# Designing a minibinder for ribosomal-protein-alanine N-acetyltransferase

Target, ribosomal-protein-alanine N-acetyltransferase from Bacillota: MKKLFTEIPYIKTERLVLRKIEETDAGGLSELAHSPNVYRYLPTFLFEQKYEDVHEVIRRLYDECFNESIILGVFMEEEFCGLAEIYGYRENTHKASIGCRFLERWWGKGIATETVGALVRCLTREAGIEIISASTMVENKSISHVVEKNEFLLVVSGVDEDWGYPQPTPANKWIWLL

Starting minibinder: MKFFYFDDDYEEKFEEVLEEMKEFAEEVERKGGKNNRTARIVRKLIRFFKDEPFSAEAAIKALERFLDRFKK

Predicted structure:
Amino acid sequence: MKKLFTEIPYIKTERLVLRKIEETDAGGLSELAHSPNVYRYLPTFLFEQKYEDVHEVIRRLYDECFNESIILGVFMEEEFCGLAEIYGYRENTHKASIGCRFLERWWGKGIATETVGALVRCLTREAGIEIISASTMVENKSISHVVEKNEFLLVVSGVDEDWGYPQPTPANKWIWLL
Amino acid sequence: MKFFYFDDDYEEKFEEVLEEMKEFAEEVERKGGKNNRTARIVRKLIRFFKDEPFSAEAAIKALERFLDRFKK
Repeated sequence: MKKLFTEIPYIKTERLVLRKIEETDAGGLSELAHSPNVYRYLPTFLFEQKYEDVHEVIRRLYDECFNESIILGVFMEEEFCGLAEIYGYRENTHKASIGCRFLERWWGKGIATETVGALVRCLTREAGIEIISASTMVENKSISHVVEKNEFLLVVSGVDEDWGYPQPTPANKWIWLL
Repeated sequence: MKFFYFDDDYEEKFEEVLEEMKEFAEEVERKGGKNNRTARIVRKLIRFFKDEPFSAEAAIKALERFLDRFKK
């Protein structure tokens, strides 16, 4: 991911700040990582769940993790809401992938939609990305509205992917095109 | 991650659908210019499926749906 960004992004929207996770964010990050409803429709291998000690997670977010992902905290009025993630950088095709996840009390408030919009603007205006992909579980019916509001197109429906579960995960693949 | 199977029928069909998409984009460009949004989207779809193919069957179905939608 260092070829995509030389510094960890700082992104502002109308209501949100997307920024580097710091040690003072340990409480919110730990709460998120231990919220089973948040991860119902997500891969089993997300970095905030890799280590039992949240301080170990924070220490490695911009070291070990940064080789494959850029993970930002999402904040509303300085309150931790969840995570935004950029991964899957393909230099030869100018492609990146995105994901996000939020504490359950922040659902239904347009935060995911605003976060996805912020990532699209950052990737296209600041990082030269031309194709942005997102993968969603087929079973996650509500997430389609988030990506569709950001003008993502559904390009493949119900393709089996390895999300770390014992069986392949049927996923929808979405792209945003510059 | 690459999901193409070496099946002669599917691989040949995939290339035929890609060529049809390319010809459609060229037709749209002749009528609406190189900056036409539909032609740009079609050409980026071609690039996406050539560079990161899923199973040939899944890719063929997706491209055919896009071609049908754009021809309307």

All structures and outcomes here were computed, and no predicted gain or loss of binding was checked by measurement.

## 1. Lys44→Gln, Glu52→Gln and Phe66→Ala

Together, these binder mutations were predicted to weaken binding. Lys44, on helix 2, had hydrogen-bonded to the backbone of target Leu178, the loop residue Glu52 had formed a salt bridge with target Lys95, and Phe66, on helix 3, had rested on target Leu153 and Val155. The variant gave up charges and an aromatic ring at once and had no reliable placement, so the cause could not be narrowed down. The starting design was kept.

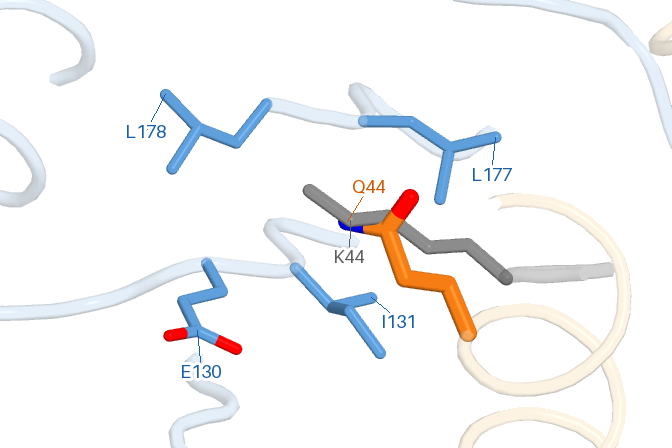
Lys44→Gln near target Glu130, Ile131, Leu177 and Leu178, with the old side chain gray, the new one orange and target residues blue. The close-ups each come from a single predicted structure, whose polar contacts are dashed; only those that persist from model to model count as bonds in the text.

## 2. Lys44→Glu and Phe48→Leu

By the model, this variant was less likely to bind than the starting design. Binder Phe48, on helix 2, had lain against target Lys95, Val155 and Ile175, and leucine may have covered that surface poorly. Reversing the charge at 44, near target Glu130, could also have hurt. No dependable structure of the complex emerged to separate these effects.

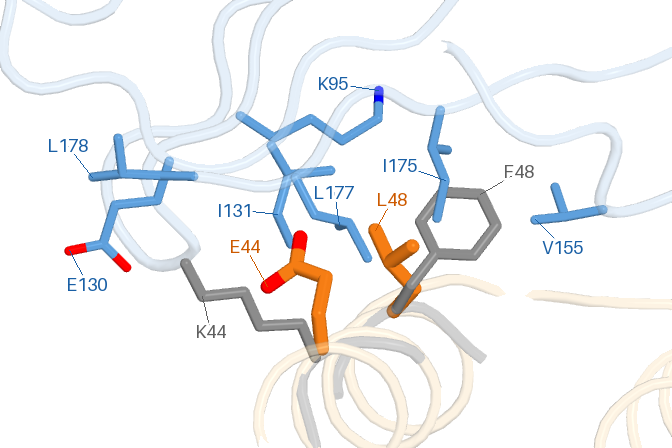
Lys44→Glu and Phe48→Leu, overlaid on the earlier pose, near target Lys95, Glu130, Val155, Ile175 and Leu178.

## 3. Arg47→Tyr and Phe66→Leu

This pair left predicted binding about level and was not adopted. Binder Arg47, on helix 2, had formed a salt bridge with target Glu130, whereas tyrosine only grazed target Thr93. Binder Lys44 took over the bridge, perhaps compensating. Leucine at 66 kept the contact with target Val155 but lost Leu153.

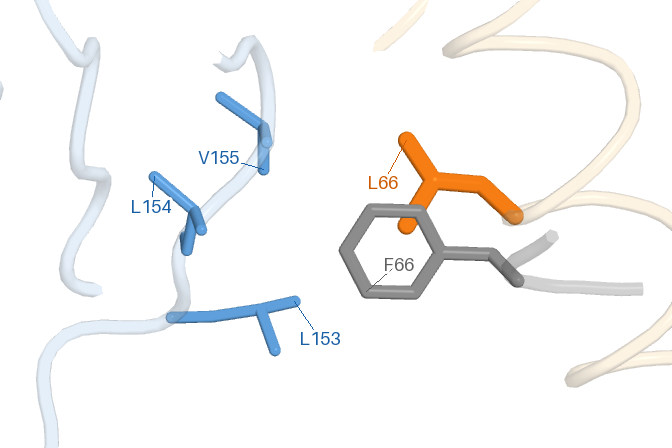
Phe66→Leu beside target Leu153, Leu154 and Val155.

## 4. Leu45→Asp, Phe48→Tyr and Phe49→Tyr

Weaker binding was predicted for these helix 2 mutations, and the starting design remained the best so far. Binder Leu45 had brushed target Ile175, Phe48 had covered Lys95, Val155 and Ile175, and Phe49 had leaned on Val155 and Val156. Placing a charge or hydroxyl against such a greasy surface can cost favorable contact with water, but the variant's position was too uncertain to implicate any one mutation.

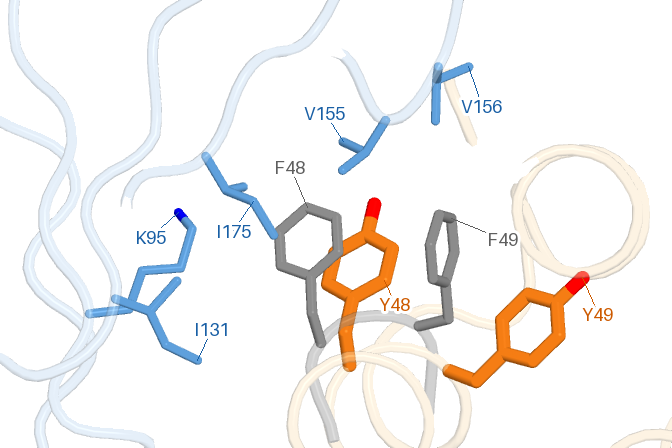
Phe48→Tyr and Phe49→Tyr, overlaid on the earlier pose, near target Lys95, Ile131, Val155, Val156 and Ile175.

## 5. Glu12→Arg

The model found this variant about as likely to bind as the starting design, which stayed. Neither side chain at this helix 1 position touched the target consistently. Elsewhere, binder Asp51 paired with target Arg90 and binder Arg65 reached the backbone of target Val155, while binder Phe66 slipped off target Leu153, all with little net effect.

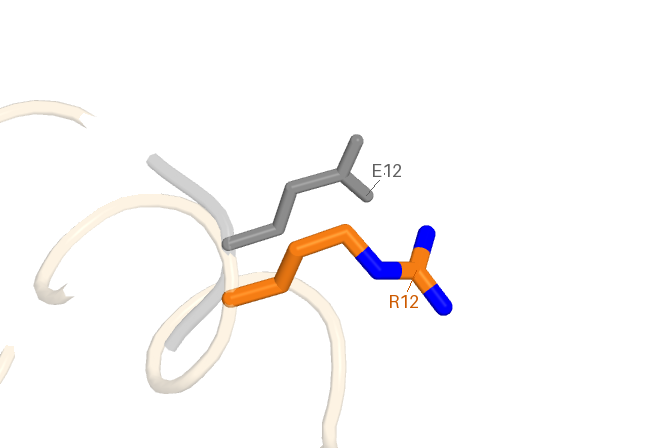
Glu12→Arg, with no target residue close enough to be drawn.

## 6. Ala62→Val

This mutation was predicted to weaken binding and was dropped. Binder Ala62, on helix 3, had just reached target Val155. Although valine offered more hydrophobic surface, the variant could not be placed with confidence. Its branched side chain may have been too bulky so close to the target strand.

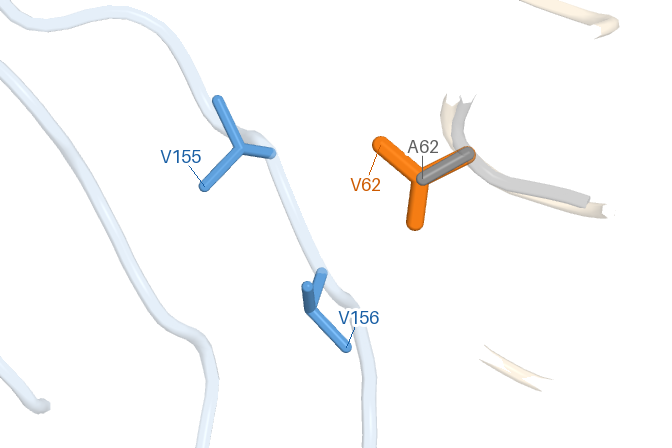
Ala62→Val, overlaid on the earlier pose, beside target Val155 and Val156.

## 7. Lys44→Gly and Phe48→Tyr

This pair was predicted to strengthen binding and became the best design so far. Gly44 lost the lysine's hydrogen bond to target Leu178 and only skimmed Ile131 and Leu177, but binder Arg40 now bonded to the Leu178 backbone. Tyr48 kept a ring on target Val155 and Ile175, though no longer on Lys95, which paired with binder Asp51. Binder Phe54 gained target Val159, while binder Phe66 lost Leu153.

Neither mutation could be credited alone. Still, the result showed that tyrosine was acceptable at 48, shifting suspicion in variant 4 toward the other mutations.

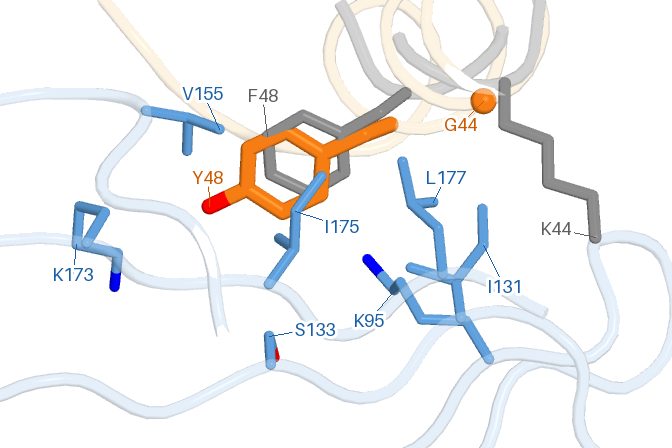
Phe48→Tyr and Lys44→Gly among target Lys95, Ile131, Val155, Ile175 and Leu177.

## 8. Tyr48→Leu

Predicted binding fell sharply relative to variant 7, which was retained. Binder Tyr48 had sat on target Val155 and Ile175, and with leucine the model found no convincing complex. This isolated mutation suggested that hydrophobicity was not enough: the site seemed to need a ring's broad, flat face.

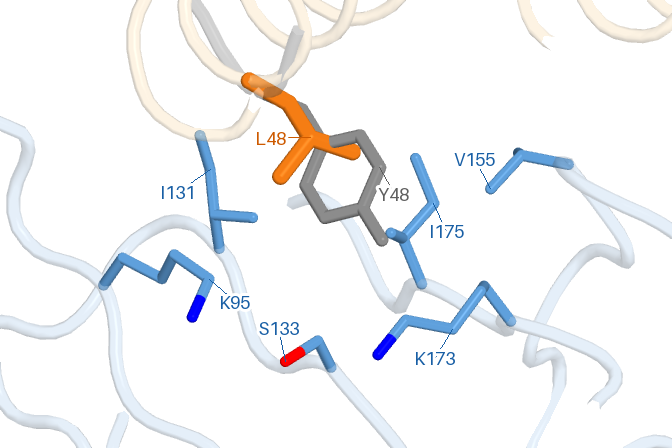
Tyr48→Leu near target Lys95, Ile131, Val155 and Ile175.

## 9. Ile41→His

By the model, this variant was more likely to bind, and it became the best design so far. Binder Ile41, on helix 2, had only pressed against target Leu177. Histidine preserved that packing and added a hydrogen bond to the same residue's backbone, which isoleucine's side chain cannot make. This double role probably helped. Binder Leu45 also settled onto Leu177, and binder Phe66 regained target Leu153.

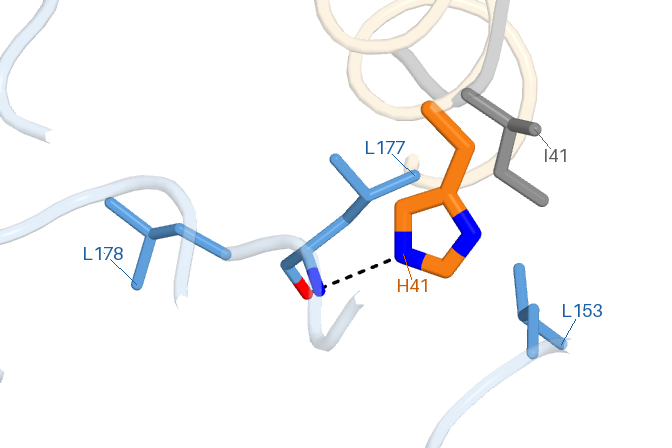
Ile41→His beside target Leu153, Leu177 and Leu178.

## 10. Arg69→Met

Predicted binding was essentially unchanged, so variant 9 stayed. Binder Arg69, on helix 3, had made only glancing contact with target Leu153, and methionine made no lasting contact. There was apparently little to lose at this edge of the interface.

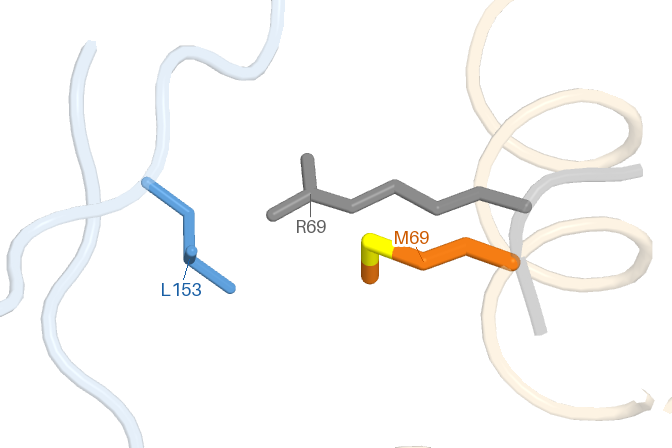
Arg69→Met near target Leu153.

## 11. Phe49→Trp

This mutation was predicted to weaken binding greatly and was set aside. In the best design so far, binder Phe49 rested on target Val156. Tryptophan touched Val155 as well, while binder Phe66 lost target Leu153. The larger ring may have disturbed the seating of helix 3, but these contacts did not explain so large a decline.

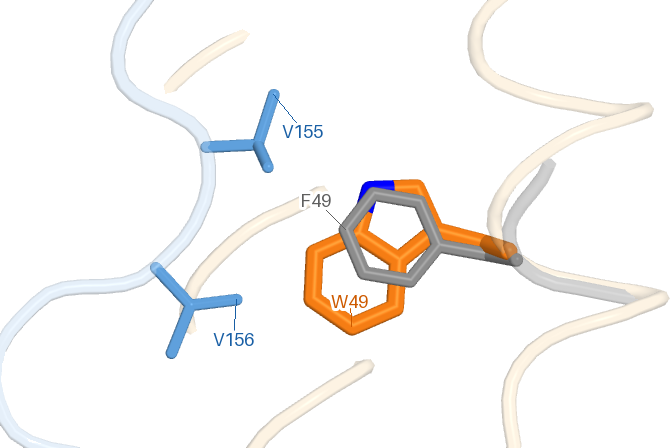
Phe49→Trp beside target Val155 and Val156.

## 12. Arg40→Asp, Tyr48→Leu and Asp51→Ser

This variant was far less likely to bind than variant 9, by the model, and had no trustworthy placement. The mutations, all on helix 2, removed Arg40's hydrogen bond to the target Leu178 backbone, Tyr48's ring from target Lys95, Ile131, Val155 and Ile175, and Asp51's charge pairing with target Arg90 and Lys95. Tyr48→Leu had been very damaging alone, so the result said little about positions 40 and 51.

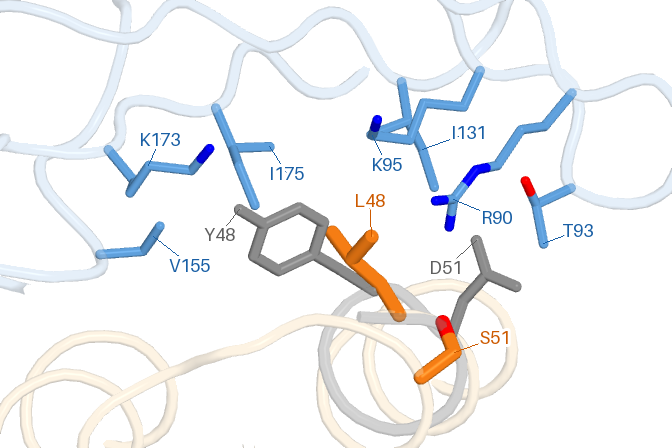
Tyr48→Leu and Asp51→Ser near target Arg90, Thr93, Lys95, Val155 and Ile175.

## 13. Tyr48→Val, Asp51→Trp and Phe66→Tyr

A large loss of binding was predicted here, leaving variant 9 in place. Valine removed the ring at binder position 48, tryptophan could not replace Asp51's salt bridges to target Arg90 and Lys95, and tyrosine added a hydroxyl to the ring that had covered target Leu153 and Val155. The complex was too uncertain to interpret, although the outcome fitted a need for an aromatic residue at 48.

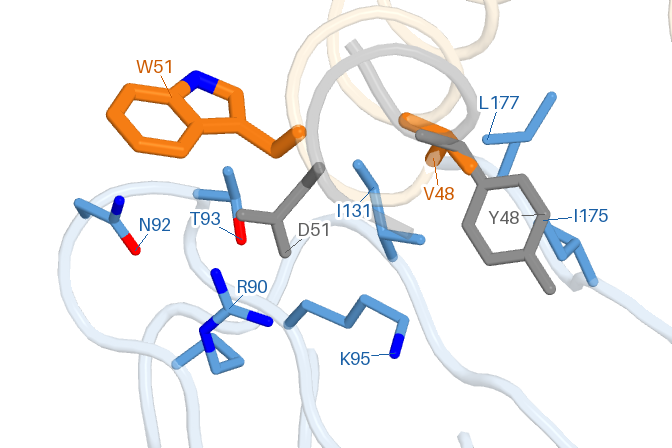
Tyr48→Val and Asp51→Trp near target Arg90, Thr93, Lys95, Ile131 and Ile175.

## 14. Arg65→Leu

The model rated this variant less likely to bind than the best design so far, and it was discarded. Binder Arg65, on helix 3, had hydrogen-bonded to the backbone of target Leu154 and Val155, whereas leucine made no persistent contact. Despite its hydrophobic side chains, this target strand apparently rewarded a long hydrogen-bond donor reaching its backbone.

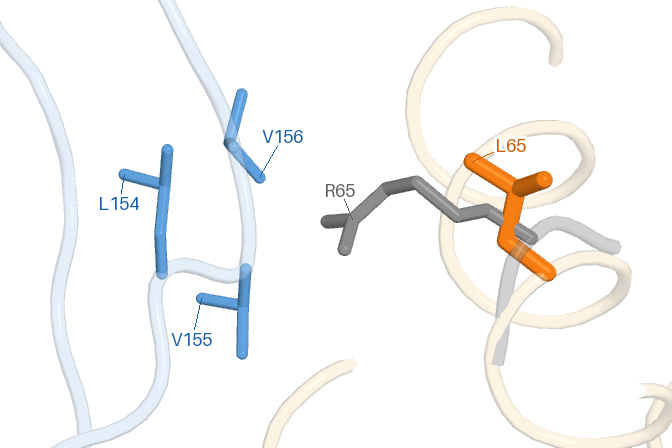
Arg65→Leu beside target Leu154, Val155 and Val156.

## 15. Phe66→Leu

This mutation made little difference to predicted binding and was not carried forward. As in variant 3, the binder's leucine held on to target Val155 and let go of Leu153. Unlike position 48, position 66 seemed to manage with a smaller, non-aromatic hydrophobe.

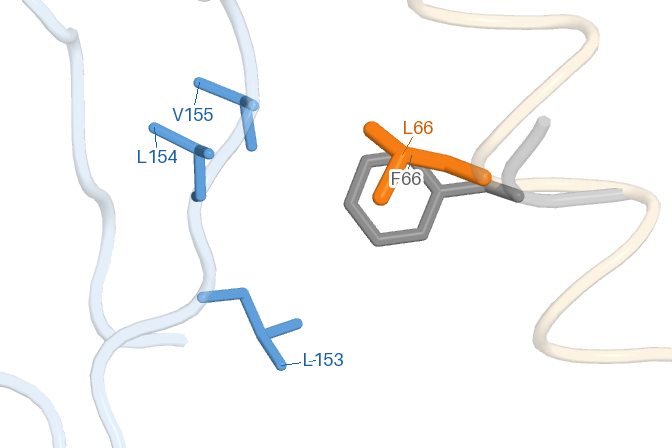
Phe66→Leu against target Leu153, Leu154 and Val155.

## 16. Ala62→Ser

Stronger binding was predicted, and this variant replaced variant 9 as the best design so far. Binder Ala62 had lightly touched target Val155 and Val156, whereas serine hydrogen-bonded to the Val155 backbone. Binder Asp51 also gained a hydrogen bond to target Thr93. Read alongside Ala62→Val, this suggested a tight space where a small hydroxyl was useful and branched bulk was not.

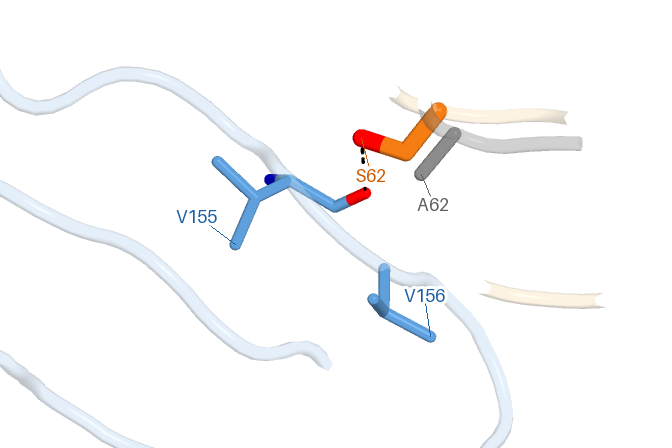
Ala62→Ser beside target Val155 and Val156.

## 17. His41→Tyr and Phe49→Thr

These mutations were predicted to weaken binding severely, so variant 16 was kept. Binder His41 had both packed against target Leu177 and bonded to its backbone, a geometry the longer tyrosine might not reproduce. Threonine at 49 removed the ring that had covered target Val155 and Val156. Either could have been responsible, as no well-defined complex was obtained.

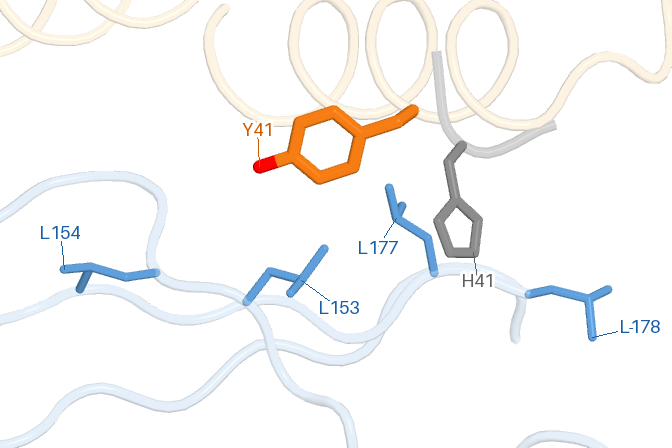
His41→Tyr near target Leu153, Leu154, Leu177 and Leu178.

## 18. Asp51→Asn, Ala58→Thr and Arg69→Met

By the model, this variant was more likely to bind than variant 16, and all its mutations were kept. Binder Asn51 gave up the aspartate's salt bridges to target Arg90 and Lys95 and its hydrogen bond to Thr93. It still packed on Thr93 and made a backbone hydrogen bond with Arg90, which now paired with binder Glu52.

On helix 3, Thr58 sat against target Val156, which alanine had merely grazed, while Arg65 lost its bond to target Val155. Position 69 remained out of steady contact. Since Arg69→Met had been neutral alone, the gain more plausibly came from 51, 58 or both.

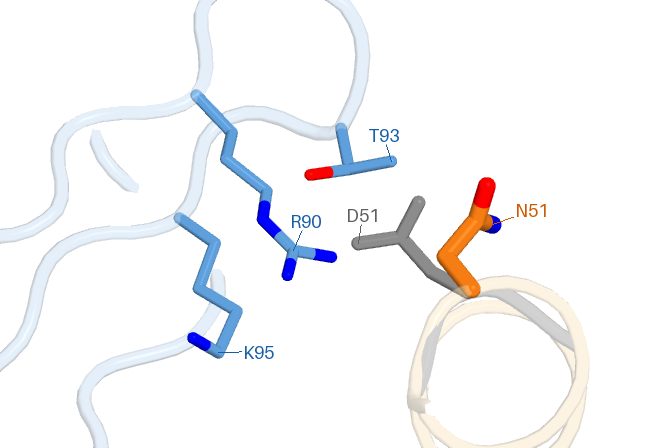
Asp51→Asn near target Arg90, Thr93 and Lys95.

## What this target wants from a binder

Variant 18 was the best design overall and was predicted to bind far more strongly than the start. It carried Ile41→His, Lys44→Gly, Phe48→Tyr, Asp51→Asn, Ala58→Thr, Ala62→Ser and Arg69→Met.

Final sequence: MKFFYFDDDYEEKFEEVLEEMKEFAEEVERKGGKNNRTARHVRGLIRYFKNEPFSAETAIKSLERFLDMFKK

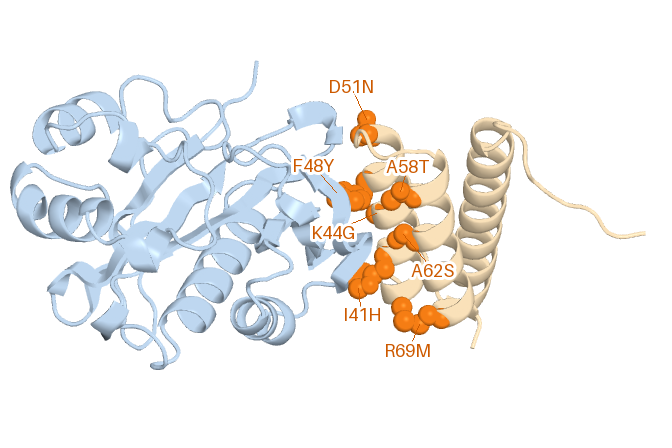
The final complex, with the target pale blue, the binder pale orange and side chains that differ from the start as orange spheres.

The predictions favored hydrophobic cover of the target's strands by binder helices 2 and 3. Position 48 needed an aromatic ring, with tyrosine finally spanning target Lys95, Ile131, Val155 and Ile175. Phenylalanine suited position 49, over target Val155 and Val156, while 66 accepted phenylalanine or leucine. Binder Leu45 added packing on target Leu177, as did Phe54 and Thr58 on Val156.

They also favored hydrogen bonds to the target's backbone: histidine at 41 to Leu177, a small serine at 62 to Val155 and arginine at 65 to Leu154. Binder Arg40 bonded similarly to Leu178, though it was never tested alone. Around this core, binder Arg37, Arg47 and Glu52 paired with target Glu151, Glu130 and Arg90/Lys95, respectively. Individual salt bridges appeared replaceable when a neighbor could take over.

The clearest things to avoid, by these predictions, were leucine at 48, tryptophan at 49, valine at 62 and leucine at 65. Adding hydrophobic bulk was no general remedy: the favored side chains fitted the available space and, where the target's backbone was within reach, hydrogen-bonded to it.